# A nanobody against a DUF2917 protein, mutation by mutation

Target, a DUF2917 domain-containing protein from Inhella gelatinilytica: MLQPRQVWRHRVQRAEKLSVRSGRLWLTREGSLDAPAEDRVLEAGQALFLREGQDWVVEALRPAVFDLRG

Starting nanobody: QVQLVESGGGLVQAGGSLRLSCAASGFISNIVLLHWYRQAPGKEREWVAAIAYKGGYTHYADSVKGRFTISRDNAKNTVYLQMNSLKPEDTAVYYCNVNSAKPGEIANQYWGQGTQVTVSA

The two are predicted to dock like this:
């Protein structure tokens, strides 16, 4: 759970799915040689697949509850 | 020890422009995200704009979209807010906010002391 405007840095250890249960998240990552930089805004009920080795910056735009599943 | 210092505020007529700057007095490692906030008299502080430290993605409050632009200069380690088409409703103290995190961490936040922006009709 993240409070409003809390920022979390997440290094992905193995492929996983981030699913938003409530609230709103802003996720950004730096680009690499084989993938462009990306940002996403996720609402409740939306999900994003995260790949091993990615370094995501996650900000709660509203109080947010989410889960991570491998 | 480390302080953020905002500058560039002042008095401007409606329709005018100002450029705010924010610089750190020392080194902040692992910066991940930077914000501008503002607080008008008698109101709660509100978020205005954000920029991702890497990748440069930006996000804006609806009230300022199309008028304000957040940017940064990597070489000077400085963040800016270009404010165009200013309205009296933009009158506030503007604060910069820096978020620092190592992988796995919730960010530590650094705040400036603010710069006054006053927009006259």
């Amino acid at each position: 759970m993240l409070q409003p405007r809390q920022v979390w840095r997440h290094r992905v250890q193995r492929a996983e799915k981030l699913s938003v249960r409530s609230g709103r998240l802003w996720l950004t990552r730096e680009g690499s040689l084989d993938a462009p930089a990306e940002d996403r805004v996720l609402e409740a009920g939306q999900a994003l697949f995260l790949r091993e080795g990615q370094d995501w910056v996650v900000e709660a735009l509203r109080p947010a509850v989410f889960d991570l599943r491998g | 020890q480390v302080q953020l210092v905002e500058s560039g505020g002042g008095l401007v007529q409606a329709g005018g422009s100002l450029r705010l700057s924010c610089a750190a007095s020392g080194f902040i490692s692992n910066i991940v995200l930077l914000h501008w906030y503002r607080q008008a008299p008698g109101k709660e502080r509100e978020w205005v704009a954000a920029i991702a430290y890497k990748g440069g993605y930006t996000h804006y409050a609806d009230s300022v979209k199309g008028r304000f632009t957040i940017s940064r200069d990597n070489a000077k380690n400085t963040v800016y807010l270009q404010m165009n088409s200013l309205k009296p409703e933009d009158t506030a103290v503007y604060y910069c906010n820096v978020n620092s995190a190592k992988p796995g961490e919730i960010a530590n936040q650094y705040w400036g002391q603010g710069t006054q922006v006053t927009v006259s009709a």

The site is mostly β-strand. The nanobody's first binding loop, CDR1, sets Leu33 against target Val7, Trp26 and Glu59. CDR2 covers target Trp26 and Thr28 and reaches Ala37 to Asp39, while CDR3 pairs backbone to backbone with target Val7 and Arg9.

All structures and binding effects here come from computation, not measurement. Each design modifies the best so far, called the working design, and only improvements carry forward. Numbering is sequential along each chain, and mutations are always in the nanobody.

## The central patch and the loops around it

The first design changes valine 32 to arginine and leucine 33 to tyrosine, which greatly weakens predicted affinity. Originally, Val32 rests on target Val57, and Leu33 on the patch around target Trp26. The mutant cannot be placed reliably, so crowding by the larger side chains is only an inference.

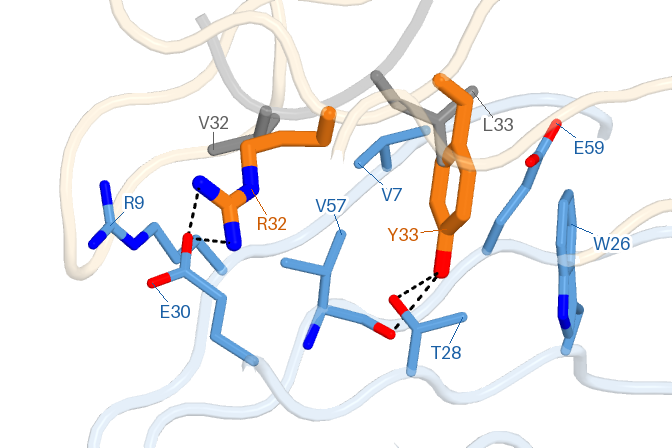
Valine 32 to arginine and leucine 33 to tyrosine (old side chains gray, new orange), with target Val7, Trp26, Val57 and Glu59 in blue. These views use one predicted model apiece and draw its polar contacts as dashes; the description keeps to bonds found in a majority of the models.

Against the working design, a variant with glycine 104 to tyrosine and glutamine 109 to tryptophan loses on predicted affinity. Tyr104 adds hydrogen bonds to target Gln13 and the Arg11 backbone. However, backbone bonds at target Arg5 and Trp8 disappear, and Leu33 leaves target Val7, which may outweigh the additions.

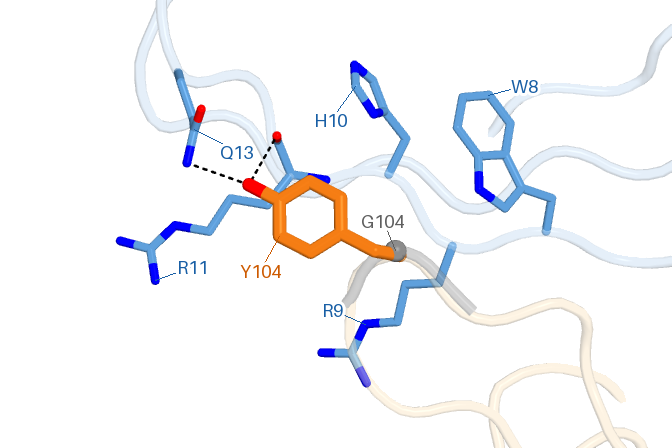
Glycine 104 to tyrosine, beside target Trp8, Arg9, Arg11 and Gln13.

With leucine 33 to tryptophan and proline 103 to glutamine in place, the binder is predicted to fall far short of the working design. Leu33 normally occupies the central patch, and Pro103 lies against target Arg9. No dependable bound structure emerges, though tryptophan may simply be too bulky.

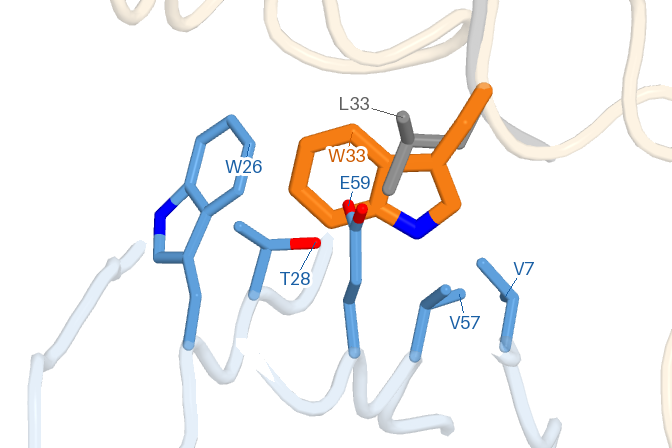
Leucine 33 to tryptophan, among target Val7, Trp26, Val57 and Glu59.

Changing lysine 102 to leucine and proline 103 to tryptophan gives looser modelled binding. Position 102 only grazes target Arg9 either way, while Trp103 lies on target Arg11 instead of Arg9. Losing proline's rigidity may unsettle the strand pairing.

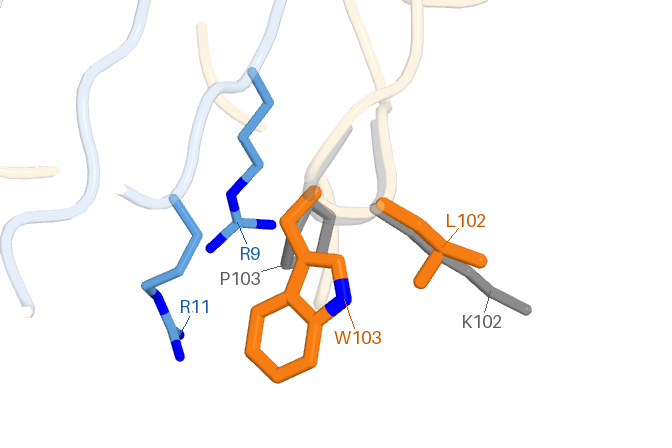
Lysine 102 to leucine and proline 103 to tryptophan, near target Arg9 and Arg11.

Introduced together, leucine 33 to isoleucine and tyrosine 57 to glycine produce a predicted gain in binding. Ile33 keeps target Val7 and Trp26 and trades Glu59 for Val57, plausibly a better hydrophobic match. Gly57 gives up tyrosine's hold on target Thr28 and Ala37 to Asp39, but His59 gains a hydrogen bond to target Asp39. Either mutation could be responsible, and both carry forward.

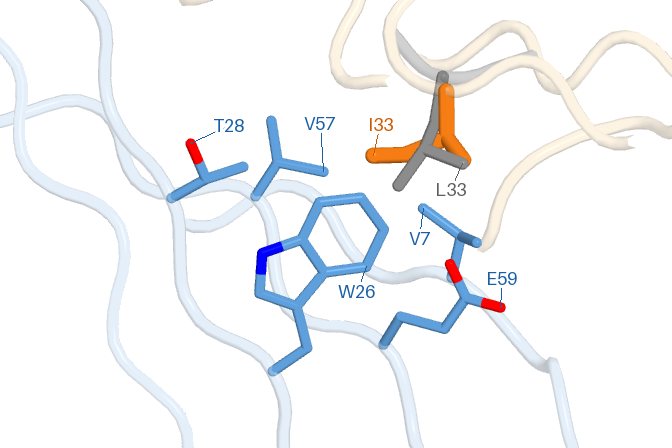
Leucine 33 to isoleucine, with target Val7, Trp26 and Val57.

Mutating isoleucine 33 to tyrosine and alanine 50 to lysine sharply weakens computed affinity. Tyr33 hydrogen-bonds to target Thr28 but leaves Trp26, and the nanobody's Ala52 and His59 also lose interactions with that ring. Lys50 forms a salt bridge with target Glu59, yet sits near the positive target Arg5. Crowding and repulsion probably outweigh the new bonds.

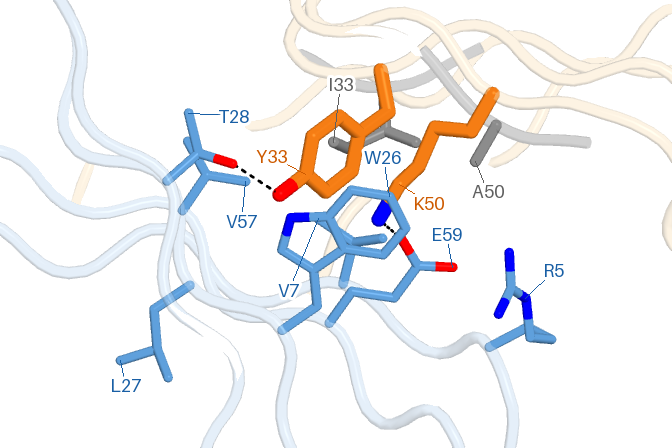
Isoleucine 33 to tyrosine and alanine 50 to lysine, with target Arg5, Trp26, Thr28 and Glu59.

## CDR2 and the CDR3 strand

Against the working design, alanine 52 to valine with glutamate 105 to glutamine loses on predicted affinity. Position 52 still touches target Trp26 and Thr28, and position 105 keeps its backbone bond to target Arg9. The contacts do not explain this loss.

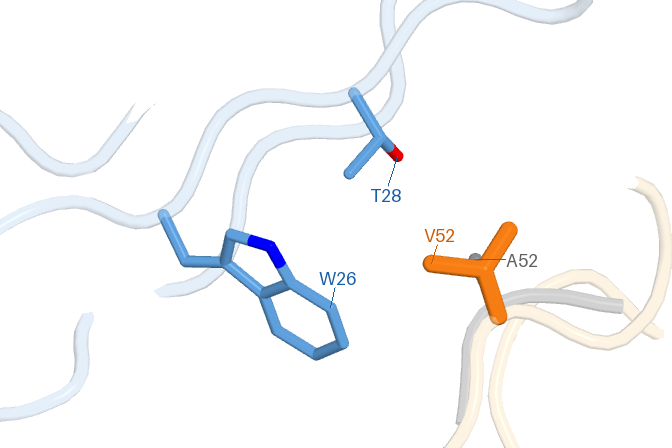
Alanine 52 to valine, beside target Trp26 and Thr28.

With asparagine 30 to serine and glycine 56 to proline, the nanobody is expected to outbind the working design. Gly56 has no stable contact, whereas Pro56 lies along target Ala37, Glu38 and Asp39 and hydrogen-bonds through its backbone to target Thr28. The bond between His59 and target Asp39 goes. Ser30 makes no lasting contact, so proline is the likelier contributor, perhaps also by stiffening the loop. Both mutations stay.

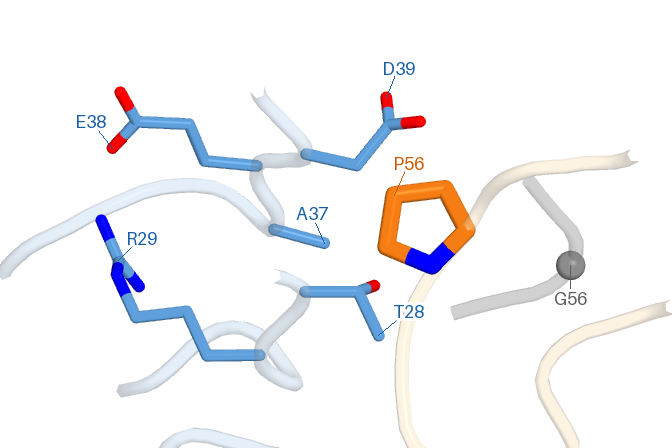
Glycine 56 to proline, with target Thr28, Ala37, Glu38 and Asp39.

Changing tyrosine 53 to phenylalanine and glycine 104 to asparagine gives tighter modelled binding, and both join the working design. Either ring at 53 only brushes target Glu30. Asn104 keeps the backbone pairing with target Arg9 and adds a hydrogen bond to the Arg11 backbone. That may help, but Tyr104 makes such a bond in a losing design, so it guarantees nothing.

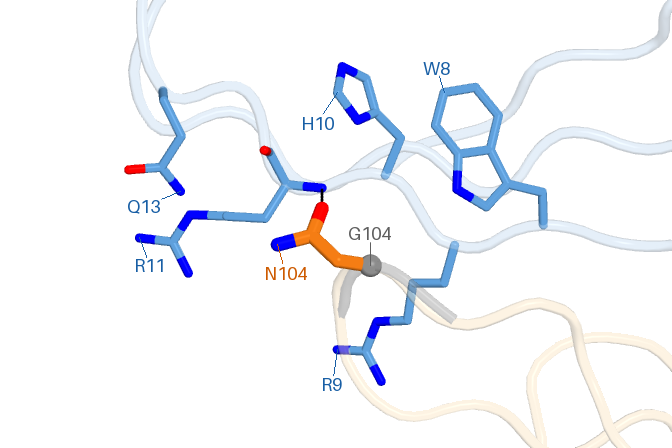
Glycine 104 to asparagine, alongside target Arg9, His10 and Arg11.

Introducing proline 56 to glycine and glycine 57 to tyrosine produces a large predicted loss in binding. With these starting residues restored, Tyr57 takes over target Ala37 to Asp39, and position 56 loses its bond to target Thr28. Even a salt bridge from Lys54 to target Glu30 does not compensate, suggesting that proline followed by glycine shapes the loop better.

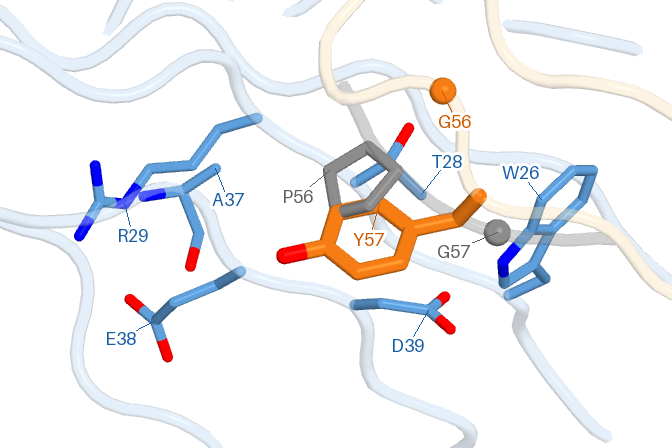
Proline 56 to glycine and glycine 57 to tyrosine, near target Thr28 and Ala37 to Asp39.

Mutating alanine 52 to asparagine and glycine 57 to glutamate greatly weakens computed affinity. Asn52 exchanges contact with target Trp26 for a hydrogen bond to target Thr28, while Pro56 loses its own bond there. Glu57 presses against target Asp39, where like charges may repel.

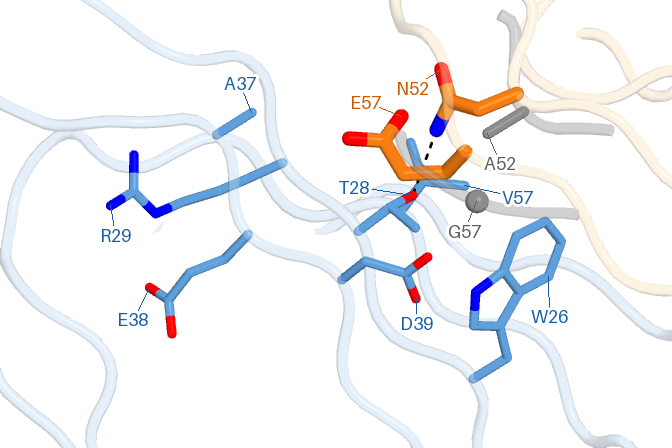
Alanine 52 to asparagine and glycine 57 to glutamate, with target Trp26, Thr28 and Asp39.

Compared with the working design, proline 56 to alanine with histidine 59 to leucine loses on predicted affinity. Ala56 keeps none of proline's contacts. Leu59 touches target Trp26 and Leu61 but cannot replace histidine's hydrogen bond to that tryptophan. Either loss could account for the result.

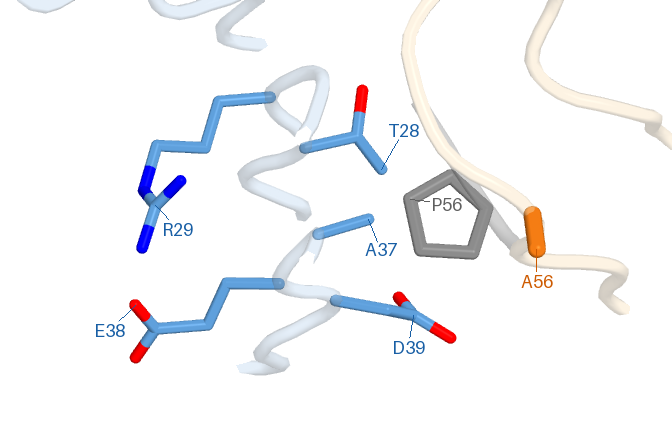
Proline 56 to alanine, near target Thr28 and Ala37 to Asp39.

## Around target Val7 and Trp26

With asparagine 99 to tyrosine and alanine 101 to serine in place, the binder is predicted to underperform the working design. Tyr99 keeps target Val7 and adds a hydrogen bond to the target Arg5 backbone, while Ser101 meets target Arg9 as alanine does. Lys54 stops resting on that arginine, but the contacts offer no clear explanation.

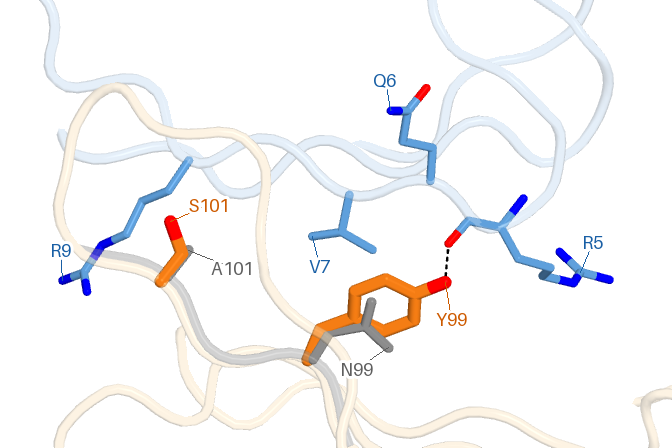
Asparagine 99 to tyrosine and alanine 101 to serine, with target Arg5, Val7 and Arg9.

Changing alanine 50 to threonine and glutamate 105 to aspartate loosens modelled binding. Their respective contacts with target Trp26 and Arg9 persist, though His35 no longer leans on target Arg5. The branched threonine might disturb its neighbors, but the evidence is thin.

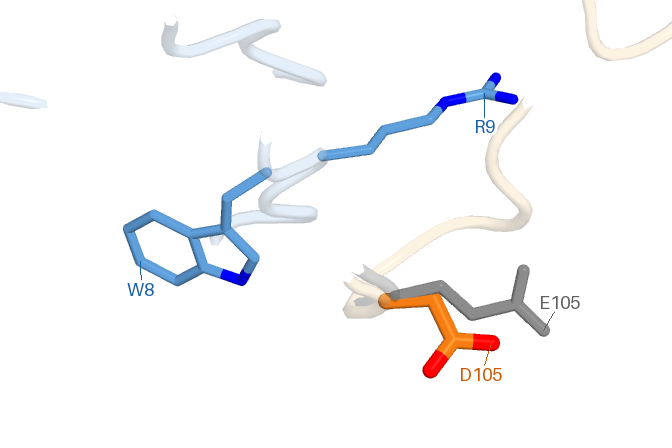
Glutamate 105 to aspartate, beside target Trp8 and Arg9.

Introduced into the working design, alanine 52 to tryptophan and asparagine 99 to tryptophan produce a steep predicted loss in binding. Trp52 spreads from target Trp26 as far as Glu30 and Ala37, and Trp99 adds target Gln6. Meanwhile His35, Lys54 and Pro56 lose packing against target Arg5, Arg9 and Asp39, respectively. The large rings seem to displace existing contacts.

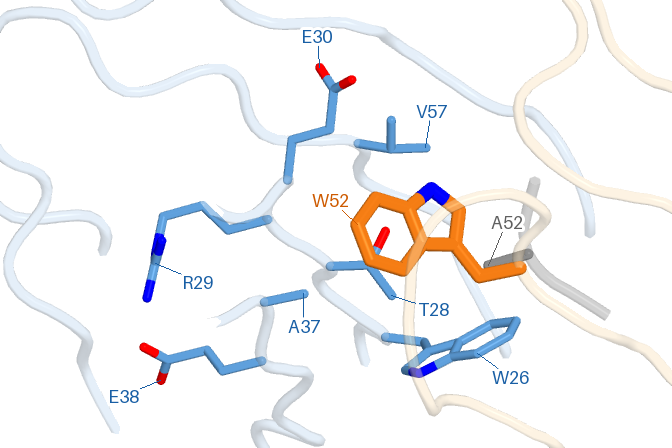
Alanine 52 to tryptophan, among target Trp26, Thr28, Glu30 and Ala37.

Mutating isoleucine 33 to tryptophan and lysine 102 to glutamate severely weakens computed affinity. Trp33 keeps isoleucine's partners and adds target Thr28, but Ala52 comes away from target Trp26. Position 102 still only skims target Arg9, so excess bulk at 33 is the likelier cause.

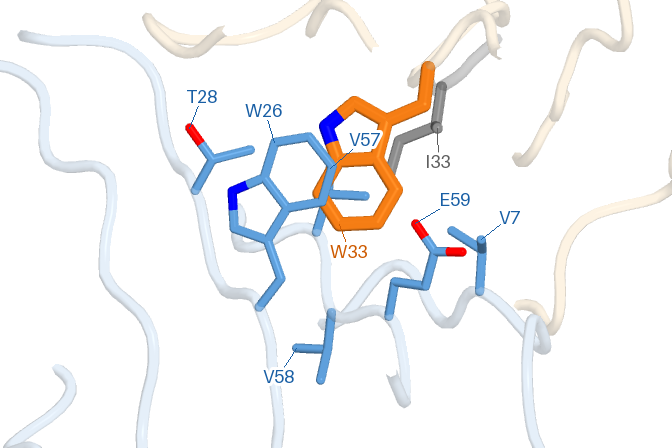
Isoleucine 33 to tryptophan, with target Val7, Trp26, Thr28 and Val57.

## The interface as a whole

The best design carries Ser30, Ile33, Phe53, Pro56, Gly57 and Asn104, and is predicted to bind far better than the start.

Its sequence: QVQLVESGGGLVQAGGSLRLSCAASGFISSIVILHWYRQAPGKEREWVAAIAFKGPGTHYADSVKGRFTISRDNAKNTVYLQMNSLKPEDTAVYYCNVNSAKPNEIANQYWGQGTQVTVSA

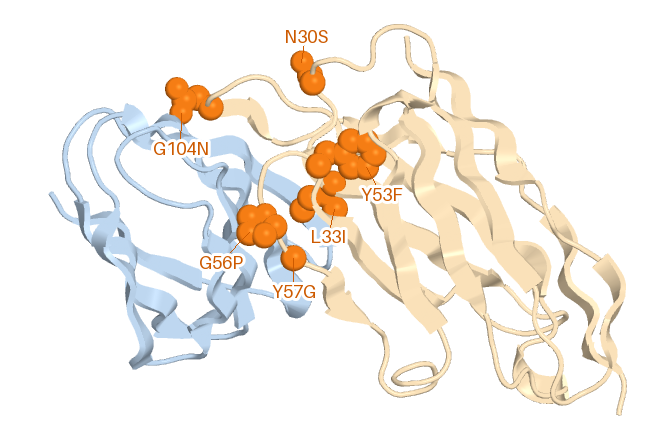
The final complex, with the target pale blue, the nanobody pale orange and side chains that differ from the start as orange spheres.

Because the mutations come in pairs, preferences at single positions remain inferences. At the center, the predictions favor a medium aliphatic side chain such as Ile33 against target Val7, Trp26 and Val57. They favor small Ala50 and Ala52 beside target Trp26, with His59 supplying a hydrogen bond. In the CDR2 turn they prefer Pro56 followed by Gly57, facing target Thr28 and Ala37 to Asp39. In CDR3, backbone bonds to target Val7 and Arg9 carry the pairing, with Pro103 retained and polar Asn104 reaching the target Arg11 backbone.

The predictions argue against aromatic rings at 33 or 99, anything larger than alanine at 50 or 52, and new like charges beside target Arg5 or Asp39. Overall they favor compact side chains that preserve the existing fit over large ones that reach more of the target.